# Side-chain changes in a minibinder against a Streptomyces fibronectin type-III domain-containing protein

Target sequence: MNISMRKRAATVLTAAAIMVGGTMTVGASTAAAADIPPNVKFYYNNLGGGTYGIIGYSGNSVVGTGYWYADGDKLQAVDPSRDGYGIAAYLGTSPVREASTYGHNSPYTATKTGNLPEGRKYSFWICLGGNDGQICSDTLTVAA

Starting binder sequence: NKKKQEKKDKKALKRIFKIFLFDVEVLTENVIEDVAKGEPGVEENQLKFIDAEYAAQTEEASPKVRKIAKKIFKFLKKILKLLVKIGKAIKAQ

The target was a fibronectin type-III domain-containing protein from Streptomyces, possibly a single domain of it. The 93-residue minibinder laid two helices across its strands and adjoining loops. Helix 1 covered target Y43, L47, I55 and Y57, while helix 2 ran from the loop at target N60 past V62, P80 and V78 to Y69.

Every structure described here, and every gain, loss or lack of change in binding, was computed rather than measured. Each candidate was made by mutating the best binder so far, called the reference, and replaced it only if predicted to bind better.

## The central strands and the patch around target V78 and P80

After F22Y and E59R, the binder was predicted to hold the target far more loosely than the reference did. F22, on helix 1, had rested against target Y43, Y44, N45, L47 and I55, whereas E59, on helix 2, had only grazed target Q76 and T109. The candidate could not be placed reliably. Burying a tyrosine hydroxyl may have been costly, but the two mutations were not separated.

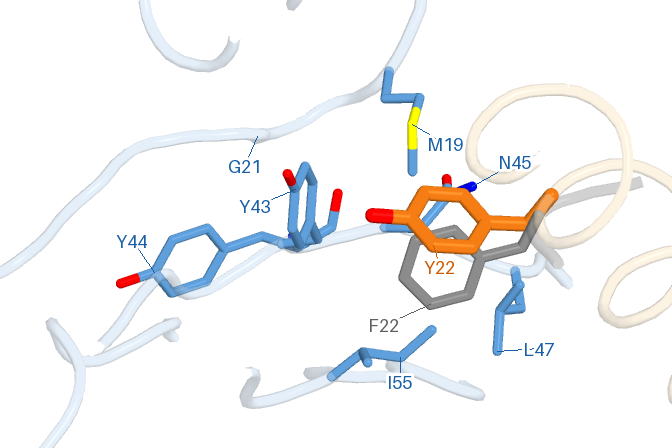
F22Y laid onto the earlier pose, with the old side chain in gray, the new one in orange and target residues, including Y43, L47 and I55, in blue. Throughout, dashed lines are the polar contacts of just the one model drawn; only those that persist from model to model count as bonds in the text.

Of the reference and the A56N candidate, the better predicted binder was the reference. The methyl group of A56, on helix 2, had sat against target V78, and with asparagine the binding mode became uncertain. A larger, polar amide probably suited this close hydrophobic contact poorly.

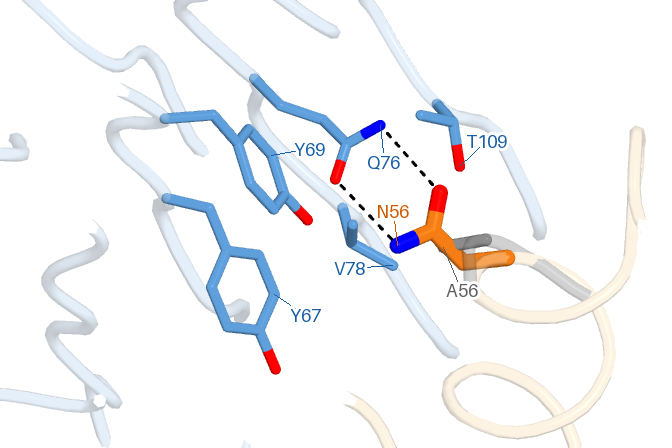
A56N beside target Y67, Y69, Q76, V78 and T109.

D34R with E53H left the modelled hold on the target looser. E53, on helix 2, had lain against target Y67 and hydrogen-bonded to it, while D34, on helix 1, had scarcely reached target N60. No dependable pose emerged. Histidine may have lacked the reach of glutamate toward the tyrosine, although the charge reversal at position 34 could also have contributed.

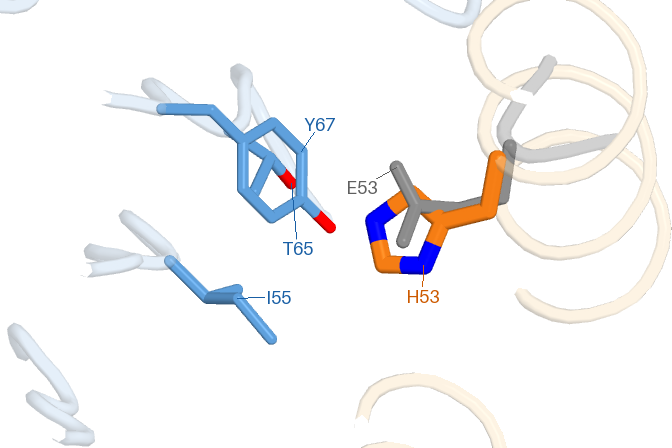
E53H laid onto the earlier pose, near target I55, T65 and Y67.

After A52I, the binder was expected to grip the target much more weakly than the reference. A52, on helix 2, had fitted against the ring of target P80, and the candidate had no well-defined placement. Isoleucine is also hydrophobic, so its branched bulk was the likelier problem.

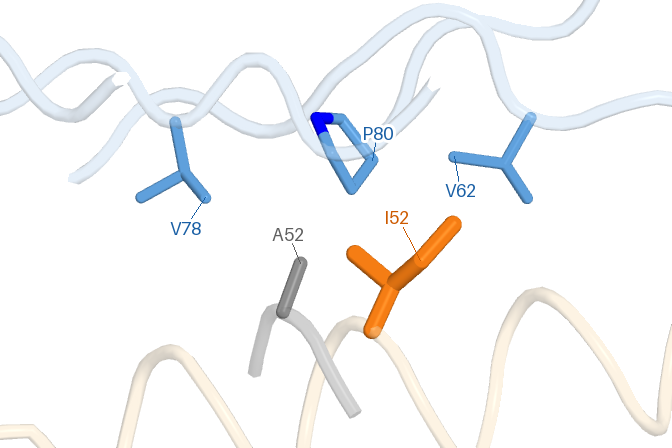
A52I beside target V62, V78 and P80.

Between the reference and the F22K candidate, the prediction favored the reference by a wide margin. Lysine replaced the ring that had spread over target Y43, L47 and I55, and the complex could no longer be modelled with confidence. A flexible, charged chain presumably made a poor cover for this largely nonpolar surface.

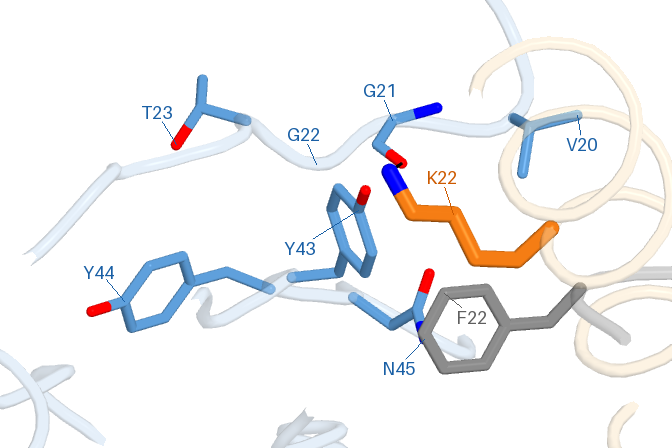
F22K with target residues including T23, Y43, Y44 and N45.

L27G with A56E left the predicted hold far looser. L27, on helix 1, had only brushed target Y57, and A56 had met target V78. The candidate's position was unresolved. Glycine can destabilize a helix, and glutamate would bring bulk and charge up to a valine, so either mutation could have been responsible.

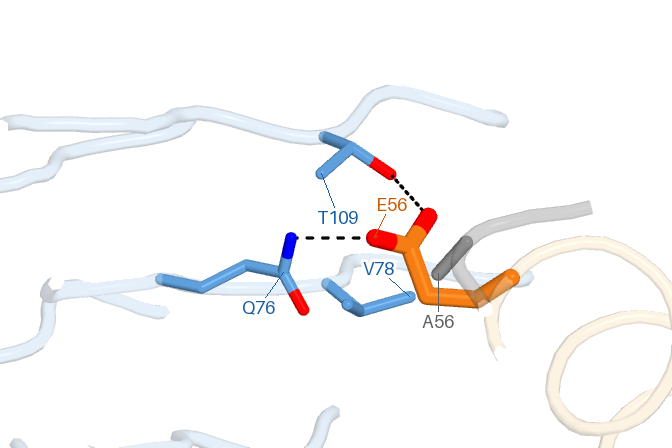
A56E near target Q76, V78 and T109.

After F22W, the binder was predicted to hold the target far more tightly than the reference did. Tryptophan kept the contacts with target Y43, Y44, N45, L47 and I55 and extended them to G53 and I54. Because glycine has no side chain, target G53 plausibly left a hollow that the larger indole could fill. The gain came despite the loss of hydrogen bonds to target N60 from binder N45 and the backbone of binder P40. This candidate became the reference.

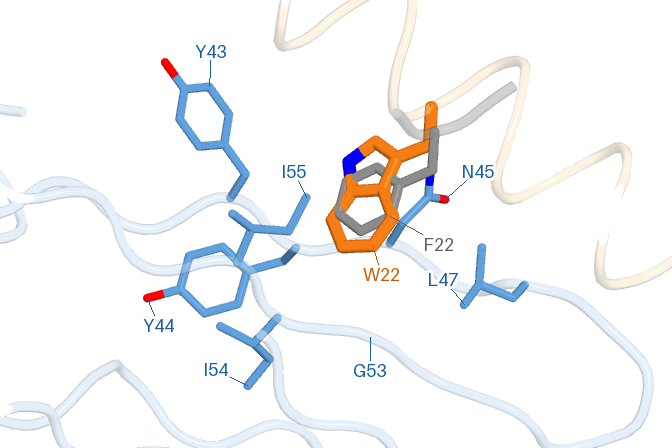
F22W among target Y43, Y44, N45, L47, G53, I54 and I55.

## Target Y43, Y57 and the stretch from N60 to V62

Of the reference and a candidate carrying E29K and F49I, the reference was by far the better predicted binder. E29, on helix 1, had leaned on target Y43, and F49, on helix 2, on target V62. No trustworthy arrangement was found for the candidate. The shorter reach of isoleucine and the reversed charge at position 29 were both possible causes.

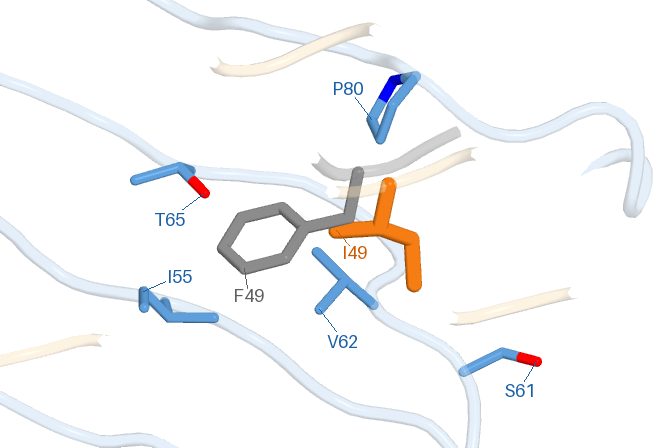
F49I near target I55, S61, V62, T65 and P80.

D34T with F49E left the computed hold much looser than that of the reference. T34 still touched target N60 and E49 still touched target V62, so the contacts alone did not explain the loss. One possibility was the cost of stripping water from a carboxylate placed against valine.

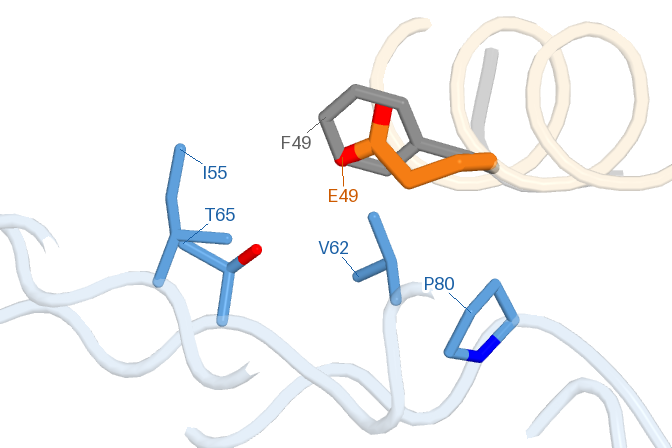
F49E beside target I55, V62, T65 and P80.

After K18N and N30T, both on helix 1, the binder held the target more tightly in the prediction. N18 kept the lysine's contact with target L47 and added a hydrogen bond to its backbone. T30 stayed against target Y57 and exchanged a hydrogen bond to target Y43 for packing, which its methyl group may have favored. Binder P40 and N45 also regained their hydrogen bonds to target N60. Neither mutation could be credited alone, and both were carried forward.

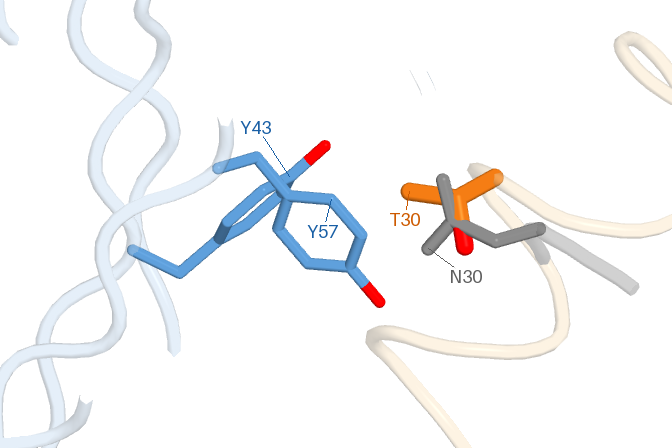
N30T beside target Y43 and Y57.

Between this reference and the candidate with L27I and Q46K, the reference was expected to bind far better. Q46, on helix 2, had hydrogen-bonded to target Y57 and the backbone of target N60. Lysine, which cannot accept a hydrogen bond as an amide can, kept only the backbone bond, and I27 lost the leucine's marginal contact with target Y57. The binder shifted, gaining a bond from its A56 backbone to target Q76 but losing the packing of N18 on target L47 and of V26 and T30 on target Y43. That loosening of helix 1 may have accounted for the result.

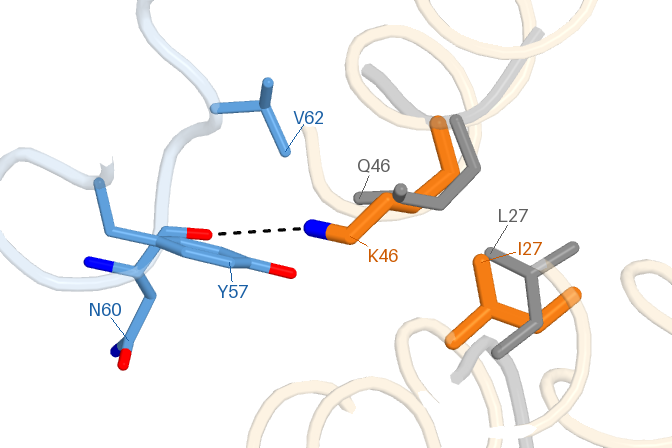
Q46K and L27I with target Y57, N60 and V62.

## Target Y67, K74 and the central strands

E29P with E53K left the predicted hold far looser. E29 had only skimmed target Y43 in this reference, whereas E53 had both packed and hydrogen-bonded with target Y67. The candidate had no reliable pose. Proline may have distorted helix 1, and lysine may have failed to replace glutamate as a partner for the tyrosine hydroxyl.

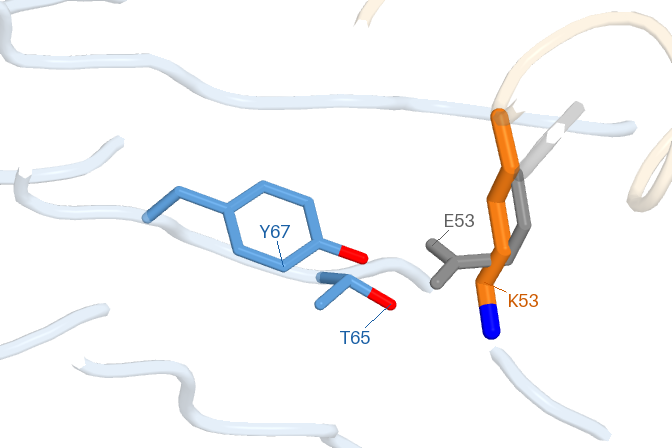
E53K near target T65 and Y67.

After E60D, the binder was predicted to hold the target about as tightly as the reference did. Both acids made only glancing contact with target K74 from a binder loop, so shortening the chain while keeping its charge apparently mattered little. The reference retained E60.

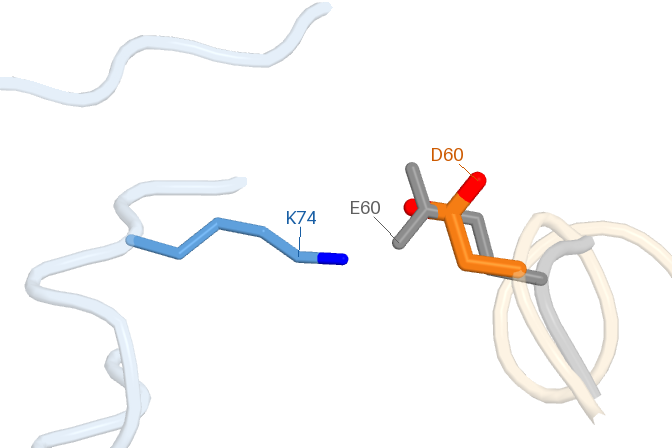
E60D beside target K74.

Of the reference and the candidate with W22Y and A52Y, the computed advantage lay heavily with the reference. The candidate, which could not be positioned with confidence, gave up the indole that had reached target G53 and I54 and put a large ring where alanine had met target P80. Lost coverage at one site and crowding at the other would both have fitted the earlier results.

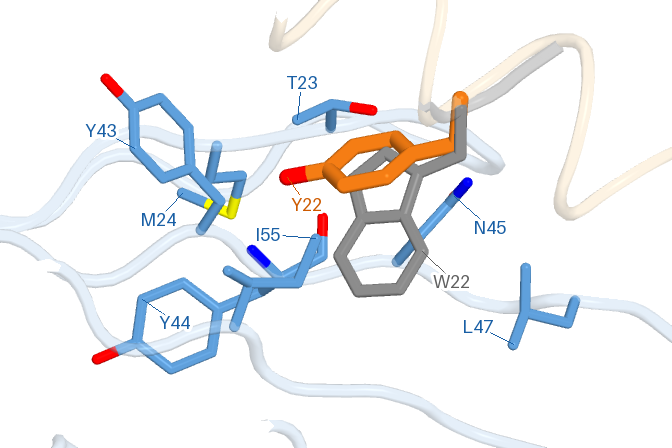
W22Y laid onto the earlier pose, near target Y43, Y44, N45, L47 and I55.

E25F with V26L, both on helix 1, left the modelled hold much weaker. E25 had made no consistent contact, and V26 had nestled among target Y43, I55 and Y57. Both new side chains reached target T23, but L26 no longer met target I55. The salt bridge from binder K11 to target D71 disappeared, as did the packing of I19 on target Y67 and T30 on target Y43. The added bulk seemed to have unsettled the helix's fit.

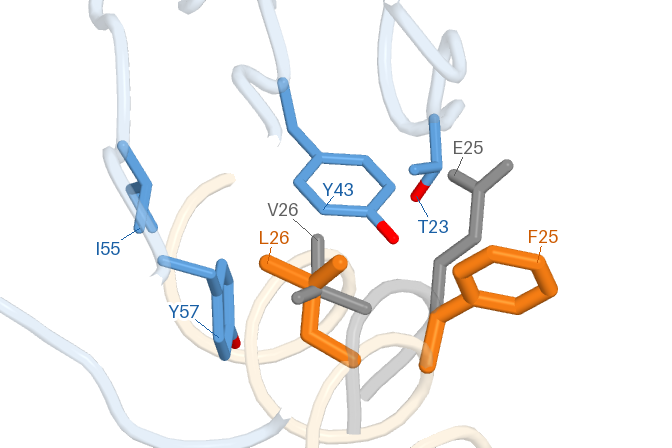
V26L and E25F with target T23, Y43, I55 and Y57.

After W22F and E60D, the binder was expected to hold on far more loosely than the reference. Phenylalanine fell short of target G53 and I54, and D60 had no lasting contact with the target. Since E60D alone had been about neutral, the loss most likely came from removing the tryptophan.

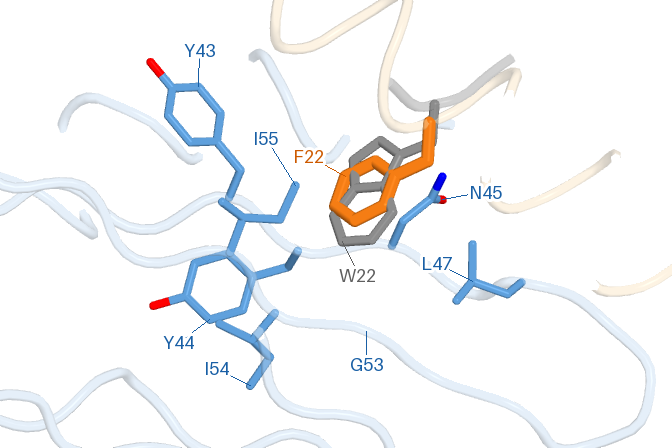
W22F among target Y43, Y44, N45, L47, G53, I54 and I55.

## Helix 2 and the loop before it

Between the reference and the candidate with E25N and F49M, the reference was much the stronger predicted binder. Position 25 had no stable target contact before or after. F49 had spanned target I55 and V62 in this reference, but methionine met only V62. Binder K11 also lost its salt bridge to target D71, and T30 and E53 ceased to pack against target Y57 and Y67, respectively. A flexible chain may have supported the interface less well than a flat ring, though F49M was not tried alone.

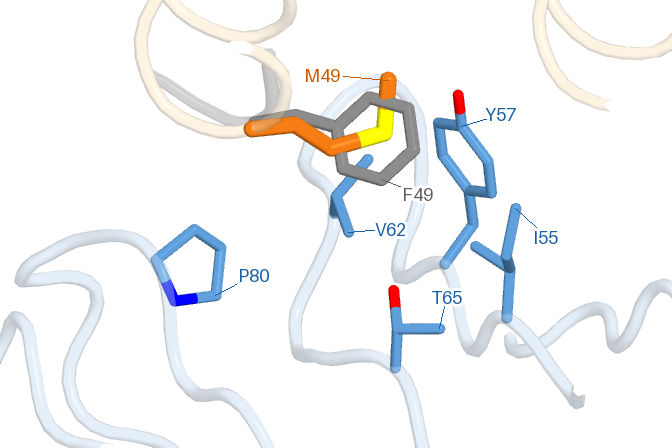
F49M near target I55, Y57, V62, T65 and P80.

G41A with L47Q left the predicted hold tighter than that of the reference. G41, in the loop between the helices, had lightly touched target N60, but A41 had no steady target contact, nor did either residue at binder position 47 on helix 2. Elsewhere, hydrogen bonds appeared from binder D34 to target Y57 and from binder N45 to the backbone of target N60. Binder N45 lost its bond to target S61, and V26 and V42 no longer packed on target Y57 and N60, respectively. The effect was probably indirect, perhaps through a change in how the loop and helices sat. Both mutations entered the reference.

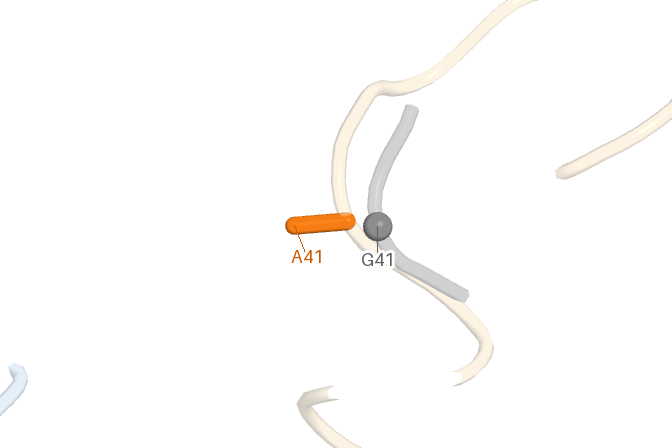
G41A, with no target residue close enough to be drawn.

After Q57N, on helix 2, the binder was predicted to hold the target more loosely than the reference did. Both amides hydrogen-bonded to target Y69, so the contacts offered no explanation, although the shorter asparagine may have made the bond with poorer geometry. Q57 was kept.

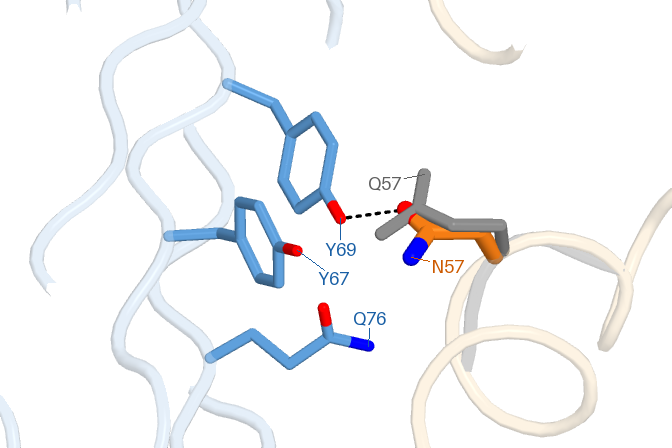
Q57N beside target Y67, Y69 and Q76.

## The interface as a whole

The best design carried K18N, F22W, N30T, G41A and L47Q. It was predicted to bind far better than the starting design, and its interface was modelled with confidence.

Final binder sequence: NKKKQEKKDKKALKRIFNIFLWDVEVLTETVIEDVAKGEPAVEENQQKFIDAEYAAQTEEASPKVRKIAKKIFKFLKKILKLLVKIGKAIKAQ

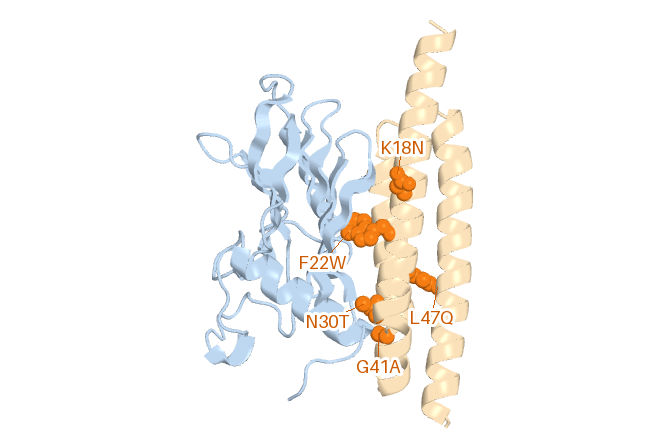
The final complex, with the target in pale blue, the binder in pale orange and the side chains that differ from the start as orange spheres.

The predictions most clearly favored tryptophan at binder position 22, covering the target strands from Y43 and L47 across to G53, I54 and I55. Phenylalanine was much poorer there, and lysine poorer still. I19 and V26 flanked it with aliphatic packing. On helix 2, the models preferred phenylalanine at position 49 over target I55 and V62, although every replacement there came with a second mutation. They also preferred small alanines at positions 52 and 56, facing target P80 and V78.

Around this core, the favored design used hydrogen-bonding side chains: N18 for the backbone of target L47, binder N45 and Q46 for target N60, and D34, E53 and Q57 for target Y57, Y67 and Y69, respectively. N18 with T30, and A41 with Q47, were supported only as pairs. The predictions argued against added bulk at positions 52 and 56, a smaller or charged residue at 22 and a shorter amide at 57. On the weaker evidence of paired mutations, they also discouraged lysine at 46 or 53, larger side chains at 25 and 26, and glycine or proline within helix 1.